# Mutating a minibinder against a plastocyanin-like domain

The target is a plastocyanin-like domain-containing protein from Janthinobacterium, and the sequence used here may be a single domain of it.

Target sequence: MALAIAQRKIADKPLTVRIKQHDTITLDWTTDEIVNIHLHGYDQLLTVKPGETNAMRINAAVQGRFPVSAHGYGAQAEGKGKQHKHHRETPLMYLEVLPR

Starting minibinder, 93 residues: MLPGAEPLYAYFFFSPELGADVEVWVLRKGDKRAIYVIVEHDGEYLGQFLNWEDFMKLLEENEIPEDVLEKVKEVVGEENLKEMEENIKEFKR

Predicted structure:
């Protein structure tokens, strides 16, 4: 499934991807600026760089609702700046894992 | 996360009252179920697999806002909470 991050979002509205428990899915990420993303709960961490497609592979063993959040963009994603305060950002998307 | 426990499901949401993201986890340890709540910024582990009364005390003692409490009730469901109450004597932190 292809997911493109542009202007620090995927879509104008929050996106929810729904799958069944024990499904395997690959999310193919692209971006307009370097970003570190985290699928919480499954602890999938990924650096997405412009001009690359970076794959996130998930084996959906646990049911629930899990955000993909950005942990930093640009210089922060490269580890060049020190964070003093975090501004909370809306998750890029949610992964919902439904009962089979 | 509790040693020897396995996740059954999890639910992540934002609490405007708390001003933070919240994780609700339902775990199984042996044949018992447990709940814990994590506040994102502090990583605080509040979970316990108690009867409904003890669960409510845990939430009050940690000053959990009502929007979080209502969502936790919704996610866990009364059937799960009743099951946890029946198994409380074997369920440990």
């Amino acid at each position: 499934m292809a997911l493109a991050i542009a202007q620090r979002k995927i879509a104008d509205k929050p996106l929810t991807v729904r799958i069944k428990q024990h499904d395997t899915i690959t999310l193919d990420w692209t971006t307009d600026e370097i970003v570190n993303i985290h699928l919480h709960g499954y602890d999938q961490l990924l650096t997405v760089k412009p001009g690359e497609t970076n794959a996130m592979r998930i084996n959906a063993a646990v049911q629930g609702r899990f955000p993909v959040s950005a942990h930093g963009y640009g210089a922060q994603a490269e580890g060049k700046g020190k964070q003093h305060k975090h501004h909370r950002e809306t998750p890029l998307m949610y992964l919902e894992v439904l009962p089979r | 996360m509790l040693p020897g426990a396995e996740p059954l499901y999890a639910y992540f949401f934002f609490s405007p009252e708390l001003g933070a993201d919240v994780e609700v986890w339902v775990l199984r340890k042996g044949d018992k179920r447990a709940i814990y709540v994590i506040v994102e910024h502090d990583g605080e582990y509040l979970g316990q697999f108690l009867n409904w009364e003890d669960f409510m005390k845990l939430l009050e003692e940690n000053e959990i806002p009502e929007d979080v409490l209502e969502k936790v009730k919704e996610v866990v469901g009364e059937e799960n909470l009743k099951e946890m109450e029946e198994n409380i004597k074997e369920f440990k932190r």

The site on the target comprises the strand from Q63 to P67 and nearby loop residues, including H40, G41, V62 and R88. The binder's first strand lies alongside the target strand, paired with it through backbone hydrogen bonds.

Every structure and binding outcome here is computed, and none is measured. Each variant is made from the parent sequence, meaning the best design so far, and is compared with it. All mutations are in the binder.

## 1. F14→K

F14, on the binder's first strand, rests against target R88. The F14→K variant is predicted to bind more tightly than the parent sequence, and replaces it.

The lysine hydrogen-bonds to the backbone of target E89 and contacts target P91. Binder K71 gains a hydrogen bond to target Q63, while binder D21 loses its packing and salt bridge with target R88. A flexible lysine may offer another way to hold this loop.

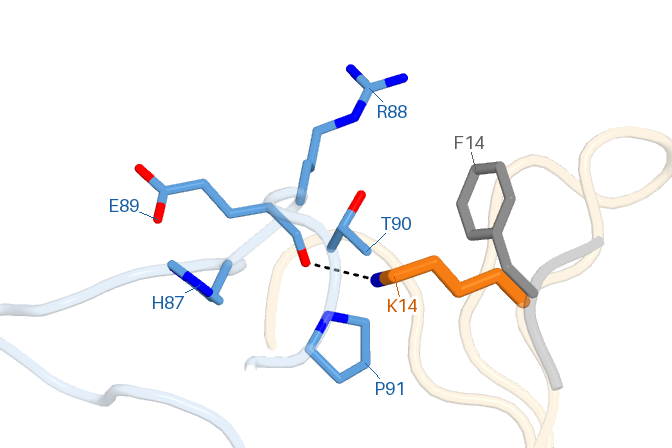
F14→K beside target H87 to P91, with the old side chain gray, the new one orange and the target's residues blue. Dashes in these pictures mark polar contacts in a single prediction; a bond that most other predictions lack is treated as absent in the text.

## 2. Y9→F + P16→E

Y9, on the first strand, lies against target Q63 and G64, while loop residue P16 makes no lasting target contact. Predicted binding moves sharply downward, and the parent sequence stays.

F9 keeps the same neighbors, but binder K71 loses its bond to target Q63. Removing the tyrosine hydroxyl or loosening a proline loop could be responsible, and this pair cannot separate the two.

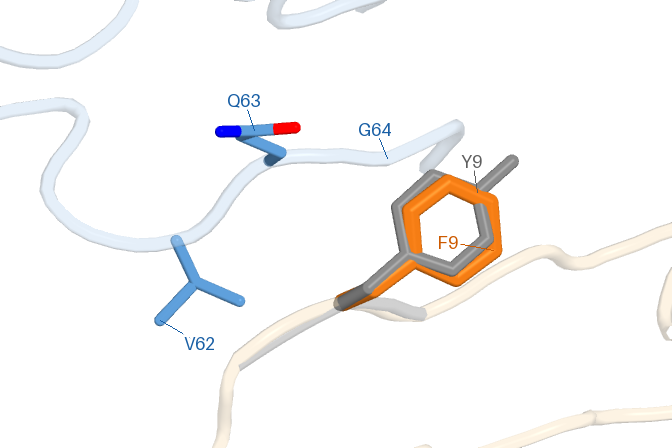
Y9→F with target V62, Q63 and G64.

## 3. K71→S

K71, on the second helix, hydrogen-bonds to target Q63. Per the model, K71→S probably boosts affinity, and it joins F14→K in the parent sequence.

Serine has no stable contact with the target, so the contacts do not explain the gain. Evidently a modelled hydrogen bond need not be a net benefit, perhaps because holding a long side chain still has a cost.

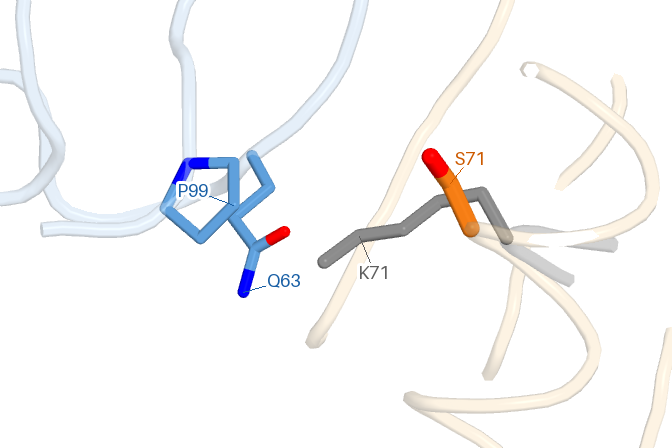
K71→S with target Q63 and P99.

## 4. D42→H

D42, in a binder loop, only grazes target H87. Compared with the parent sequence, the variant's predicted binding is equivalent, and the mutation is not kept.

Histidine settles on no target residue. This position appears too peripheral for the loss of its charge to matter.

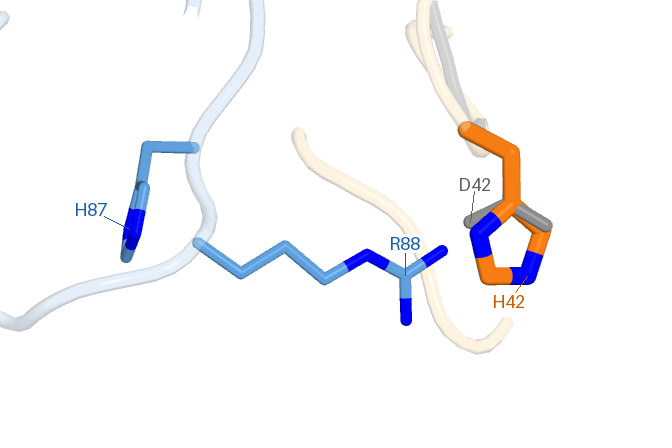
D42→H near target H87 and R88.

## 5. Y9→H

Y9 sets its ring against target Q63 and G64. The complex with Y9→H is predicted to be less tight than with the parent sequence, so tyrosine stays.

Histidine touches the same residues. Its smaller, more polar ring may cover them less well, particularly at glycine, where the backbone is exposed.

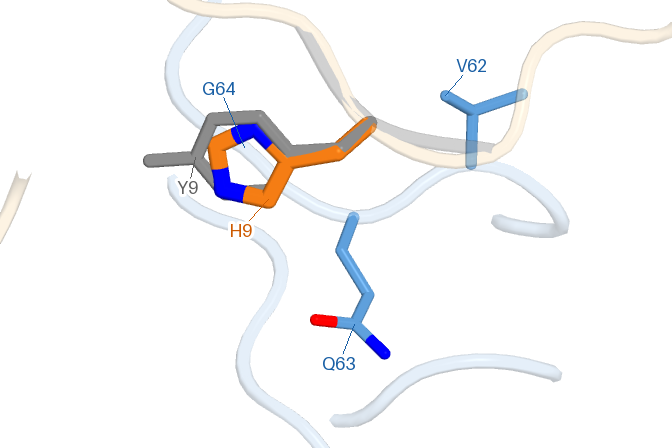
Y9→H with target V62, Q63 and G64.

## 6. P7→A + Y11→L

On the first strand, P7 contacts target V62 and Y11 lies against target R65. Modelled binding falls steeply, and both mutations are discarded.

Each smaller side chain now only brushes its partner. Binder F12 loses a hydrogen bond to target R65, binder K14 loses its bond to target E89, and binder W25 leaves target G41. Thinner packing may loosen the whole strand, though neither mutation can be blamed individually.

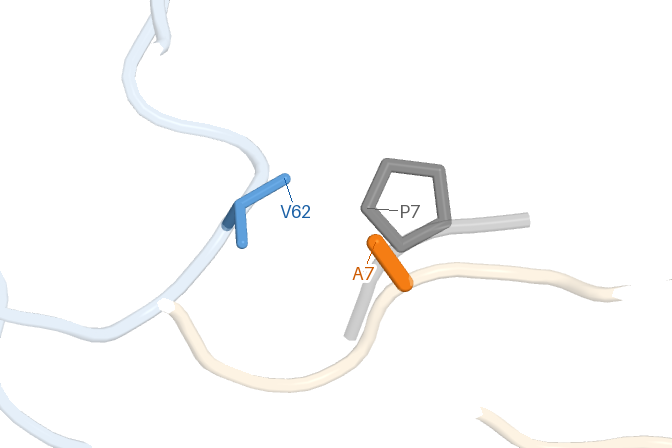
P7→A beside target V62.

## 7. F12→L

F12, on the first strand, nestles among target H40, G41, F66 and P67, while its backbone bonds to target R65. Per the model, F12→L probably lowers affinity a great deal, so the parent sequence stands.

Leucine keeps the backbone pairing and touches target H40, F66 and P67, but loses G41 and a further hydrogen bond to R65. Hydrophobicity alone seems insufficient on a surface that may prefer a broad, flat ring.

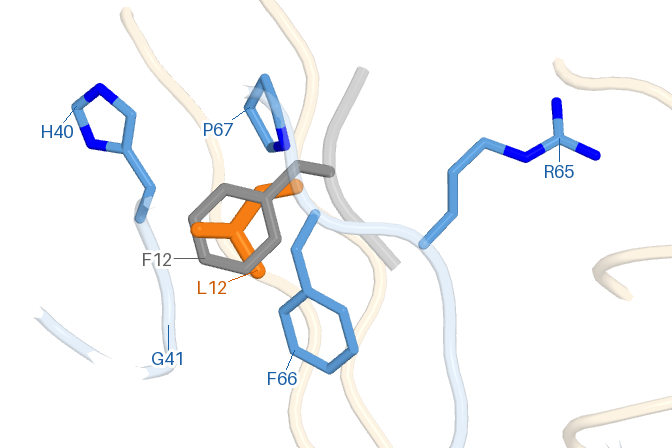
F12→L among target H40, G41, R65, F66 and P67.

## 8. E40→M

E40, on the binder's third strand, makes only glancing contact with target H87. The variant's predicted binding is judged far worse than that of the parent sequence, and glutamate stays.

The model cannot place this binder reliably, so there are no new contacts to interpret. The acidic side chain may complement the target's histidine- and arginine-bearing loop, or it may support the binder's own fold.

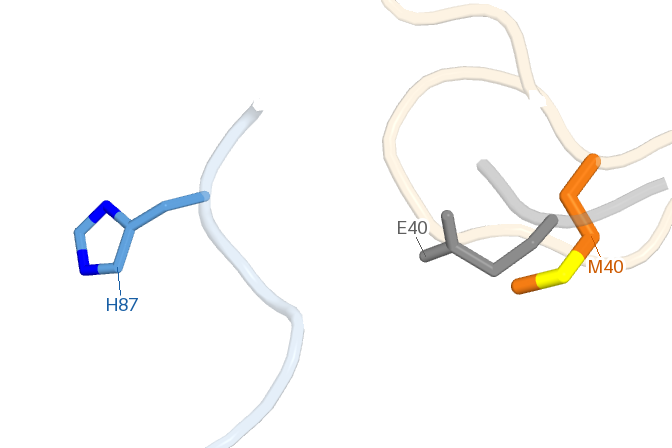
E40→M near target H87.

## 9. A10→V + F12→I

On the first strand, A10 pairs with the backbone of target Q63 and R65 and touches target F66. Binder F12 covers target H40, G41, F66 and P67. This variant is expected to bind less tightly than the parent sequence and is set aside.

V10 preserves alanine's contacts, while I12 loses target G41 and F66. The bond from binder K14 to target E89 disappears, as does the contact of binder W25 with target G41. Binder D67 gains a salt bridge to target R65 but approaches the like-charged target E96. Losing the ring is a plausible cause, though it is not isolated here.

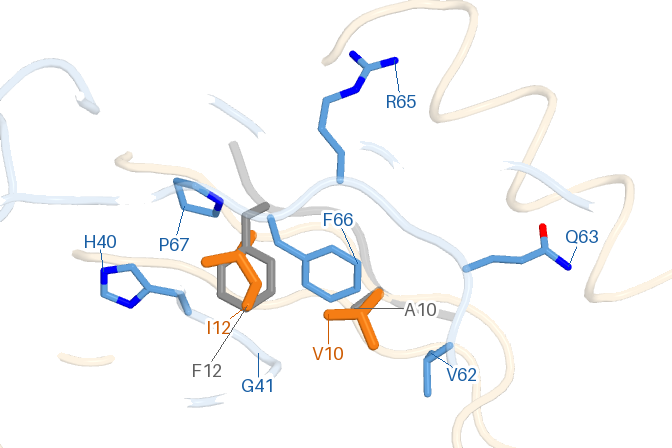
A10→V + F12→I with target H40, G41, V62, Q63, R65, F66 and P67.

## 10. F12→M

The F12 ring spans target H40, G41, F66 and P67. With methionine in its place, computed binding moves far downward, and the mutation is dropped.

M12 retains the hydrogen bonds to target R65 and all the packing partners except G41. A flexible chain can apparently reach much the same residues without reproducing the fit of a rigid ring.

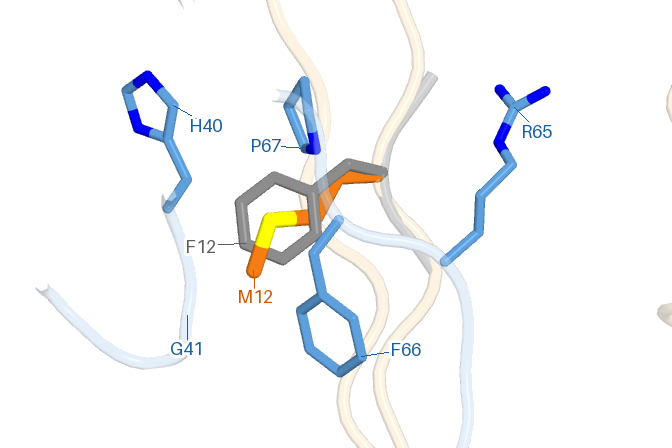
F12→M among target H40, G41, R65, F66 and P67.

## 11. F12→V

F12 reaches both the target's H40 loop and its paired strand. The model suggests that F12→V greatly lowers affinity, leaving the parent sequence unchanged.

Valine still pairs with the backbone of target R65, but packs only against target P67. Binder D67 also approaches the like-charged target E96. Valine is probably too short to bridge strand and loop.

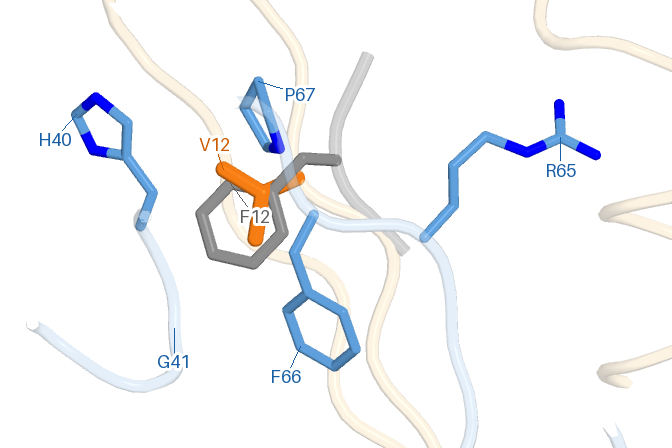
F12→V among target H40, G41, R65, F66 and P67.

## 12. P7→L + F12→Y

P7 touches target V62, and F12 sits against target H40, G41, F66 and P67. Against the parent sequence, predicted binding is much worse, and neither mutation is kept.

L7 still meets target V62. Y12 keeps its bonds to target R65 but now rests on target P67 and Y94, and binder W25 loses target G41. The added hydroxyl may push the ring out of its seat, although replacing the proline could also contribute.

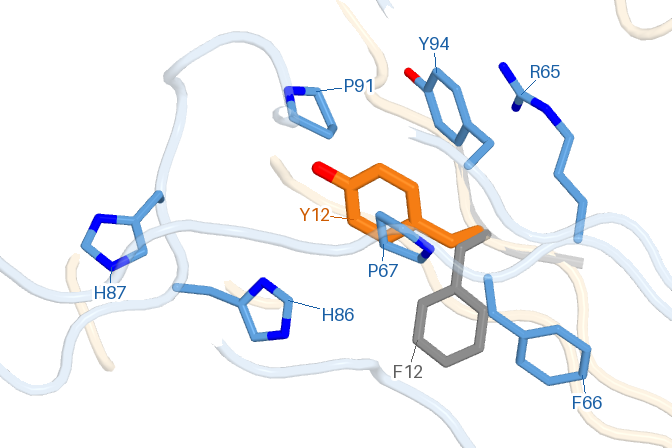
F12→Y with target R65, F66, P67, H86, H87, P91 and Y94.

## 13. Y9→E + E40→N

Y9 covers target Q63 and G64, and binder E40 skims target H87. The complex is predicted to be far weaker than with the parent sequence, which is retained.

No dependable binding arrangement emerges. Losing either the ring or the original acid could matter, as earlier mutations at both positions suggest, but their shares are unknown.

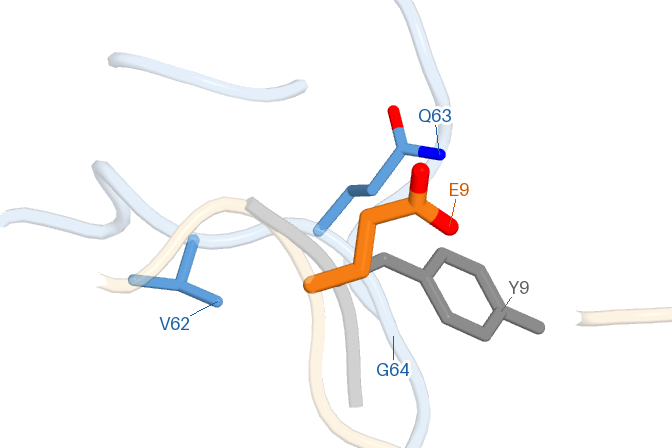
Y9→E with target V62, Q63 and G64.

## 14. K14→F + L81→I

In the current parent sequence, K14 hydrogen-bonds to the backbone of target H87 and E89. L81, on the third helix, has no persistent target contact. Per the model, binding moves upward, and this variant becomes the parent sequence, still carrying K71→S.

The restored F14 lies against target R88, and binder D21 regains its salt bridge to that arginine. I81 makes no stable target contact. Since the reverse mutation, F14→K, is favored in variant 1, phenylalanine cannot simply be called superior. Isoleucine may adjust the binder's internal packing, or S71 may change which residue suits position 14.

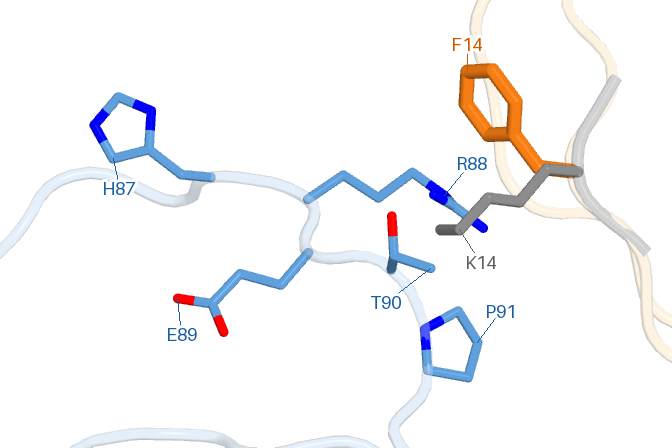
K14→F beside target H87 to P91.

## 15. L46→K

L46, on the fourth strand, has no regular partner on the target. Per the model, L46→K probably leaves affinity about the same, and it is not adopted.

Lysine finds no partner either, which may be why the added charge is tolerated.

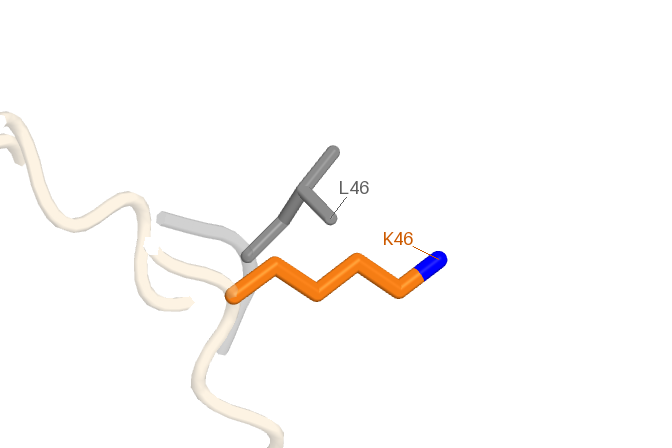
L46→K, with no target residue close enough to draw.

## 16. P16→E + I64→V

P16 and I64 sit in binder loops without sustained target contact. The variant's computed binding is judged equivalent, so the parent sequence stays.

Neither new residue engages the target. The tolerance of P16→E here hints that Y9→F drives the loss in variant 2, though the backgrounds differ and neither is tested alone.

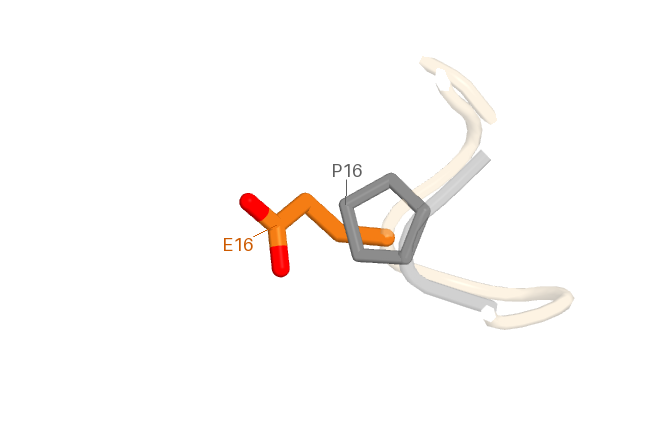
P16→E, with no target residue near enough to show.

## 17. F12→Q + F14→E

F12 contacts target H40, G41, F66 and P67, and F14 leans on target R88. This variant is predicted to bind far less tightly than the parent sequence and is rejected.

Its position on the target is too uncertain to yield contacts. Exchanging both rings for polar side chains probably removes important packing, but the two effects cannot be separated.

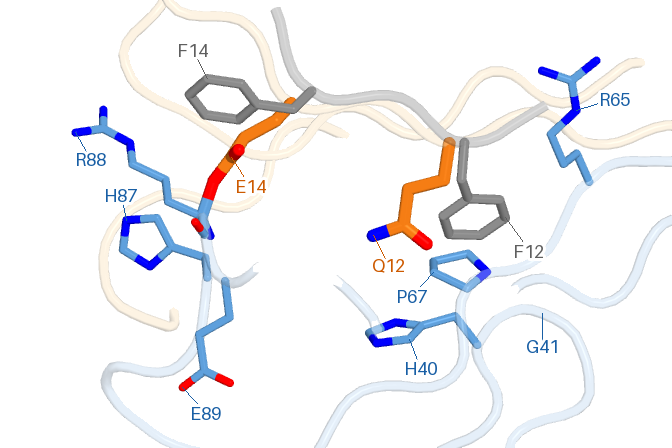
F12→Q + F14→E with target H40, G41, R65, P67, H87, R88 and E89.

## The resulting design

The best design overall is variant 14: MLPGAEPLYAYFFFSPELGADVEVWVLRKGDKRAIYVIVEHDGEYLGQFLNWEDFMKLLEENEIPEDVLESVKEVVGEENIKEMEENIKEFKR

It differs from the start by K71→S + L81→I, since position 14 has returned to phenylalanine. It is predicted to bind far better than the starting design, with a confidently modelled interface. Neither new side chain steadily touches the target, so their effect is presumably indirect.

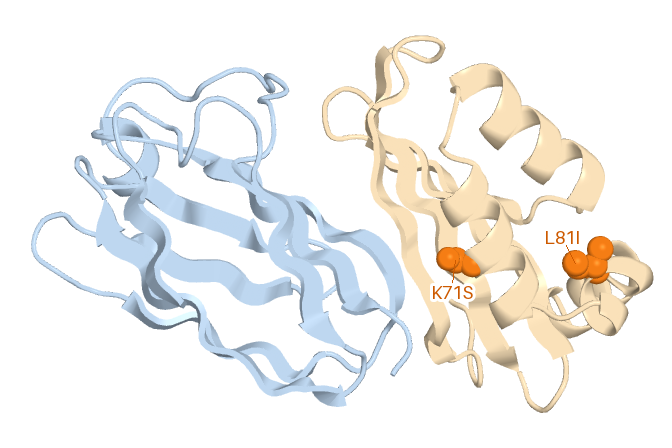
The final complex, with the target pale blue, the binder pale orange and the side chains of K71→S + L81→I as orange spheres.

## What this target wants from a binder

The predictions favor a strand that pairs with the backbone of target Q63 and R65, here through binder L8, A10 and F12. Position 12 shows the clearest side-chain preference: phenylalanine, seated against target H40, G41, F66 and P67.

Along that strand, the model favors tyrosine at position 9, over target Q63 and G64. Binder P7 on target V62 and binder Y11 on target R65 also look worth keeping, though they are only changed in paired mutations. Binder W25 adds a large ring against target G41.

At the target's H86 to E89 loop, the predictions favor glutamate at binder position 40, which hydrogen-bonds to target H86 in the final model. Position 14 can use either lysine to reach the loop's backbone or phenylalanine to flank target R88 alongside the acidic binder D21. Outside the final interface, serine is preferred to lysine at binder position 71.

The changes to avoid, by these predictions, are aliphatic or more polar replacements for F12, smaller polar residues at Y9, trimming P7 and Y11 together, and removing the acid at E40.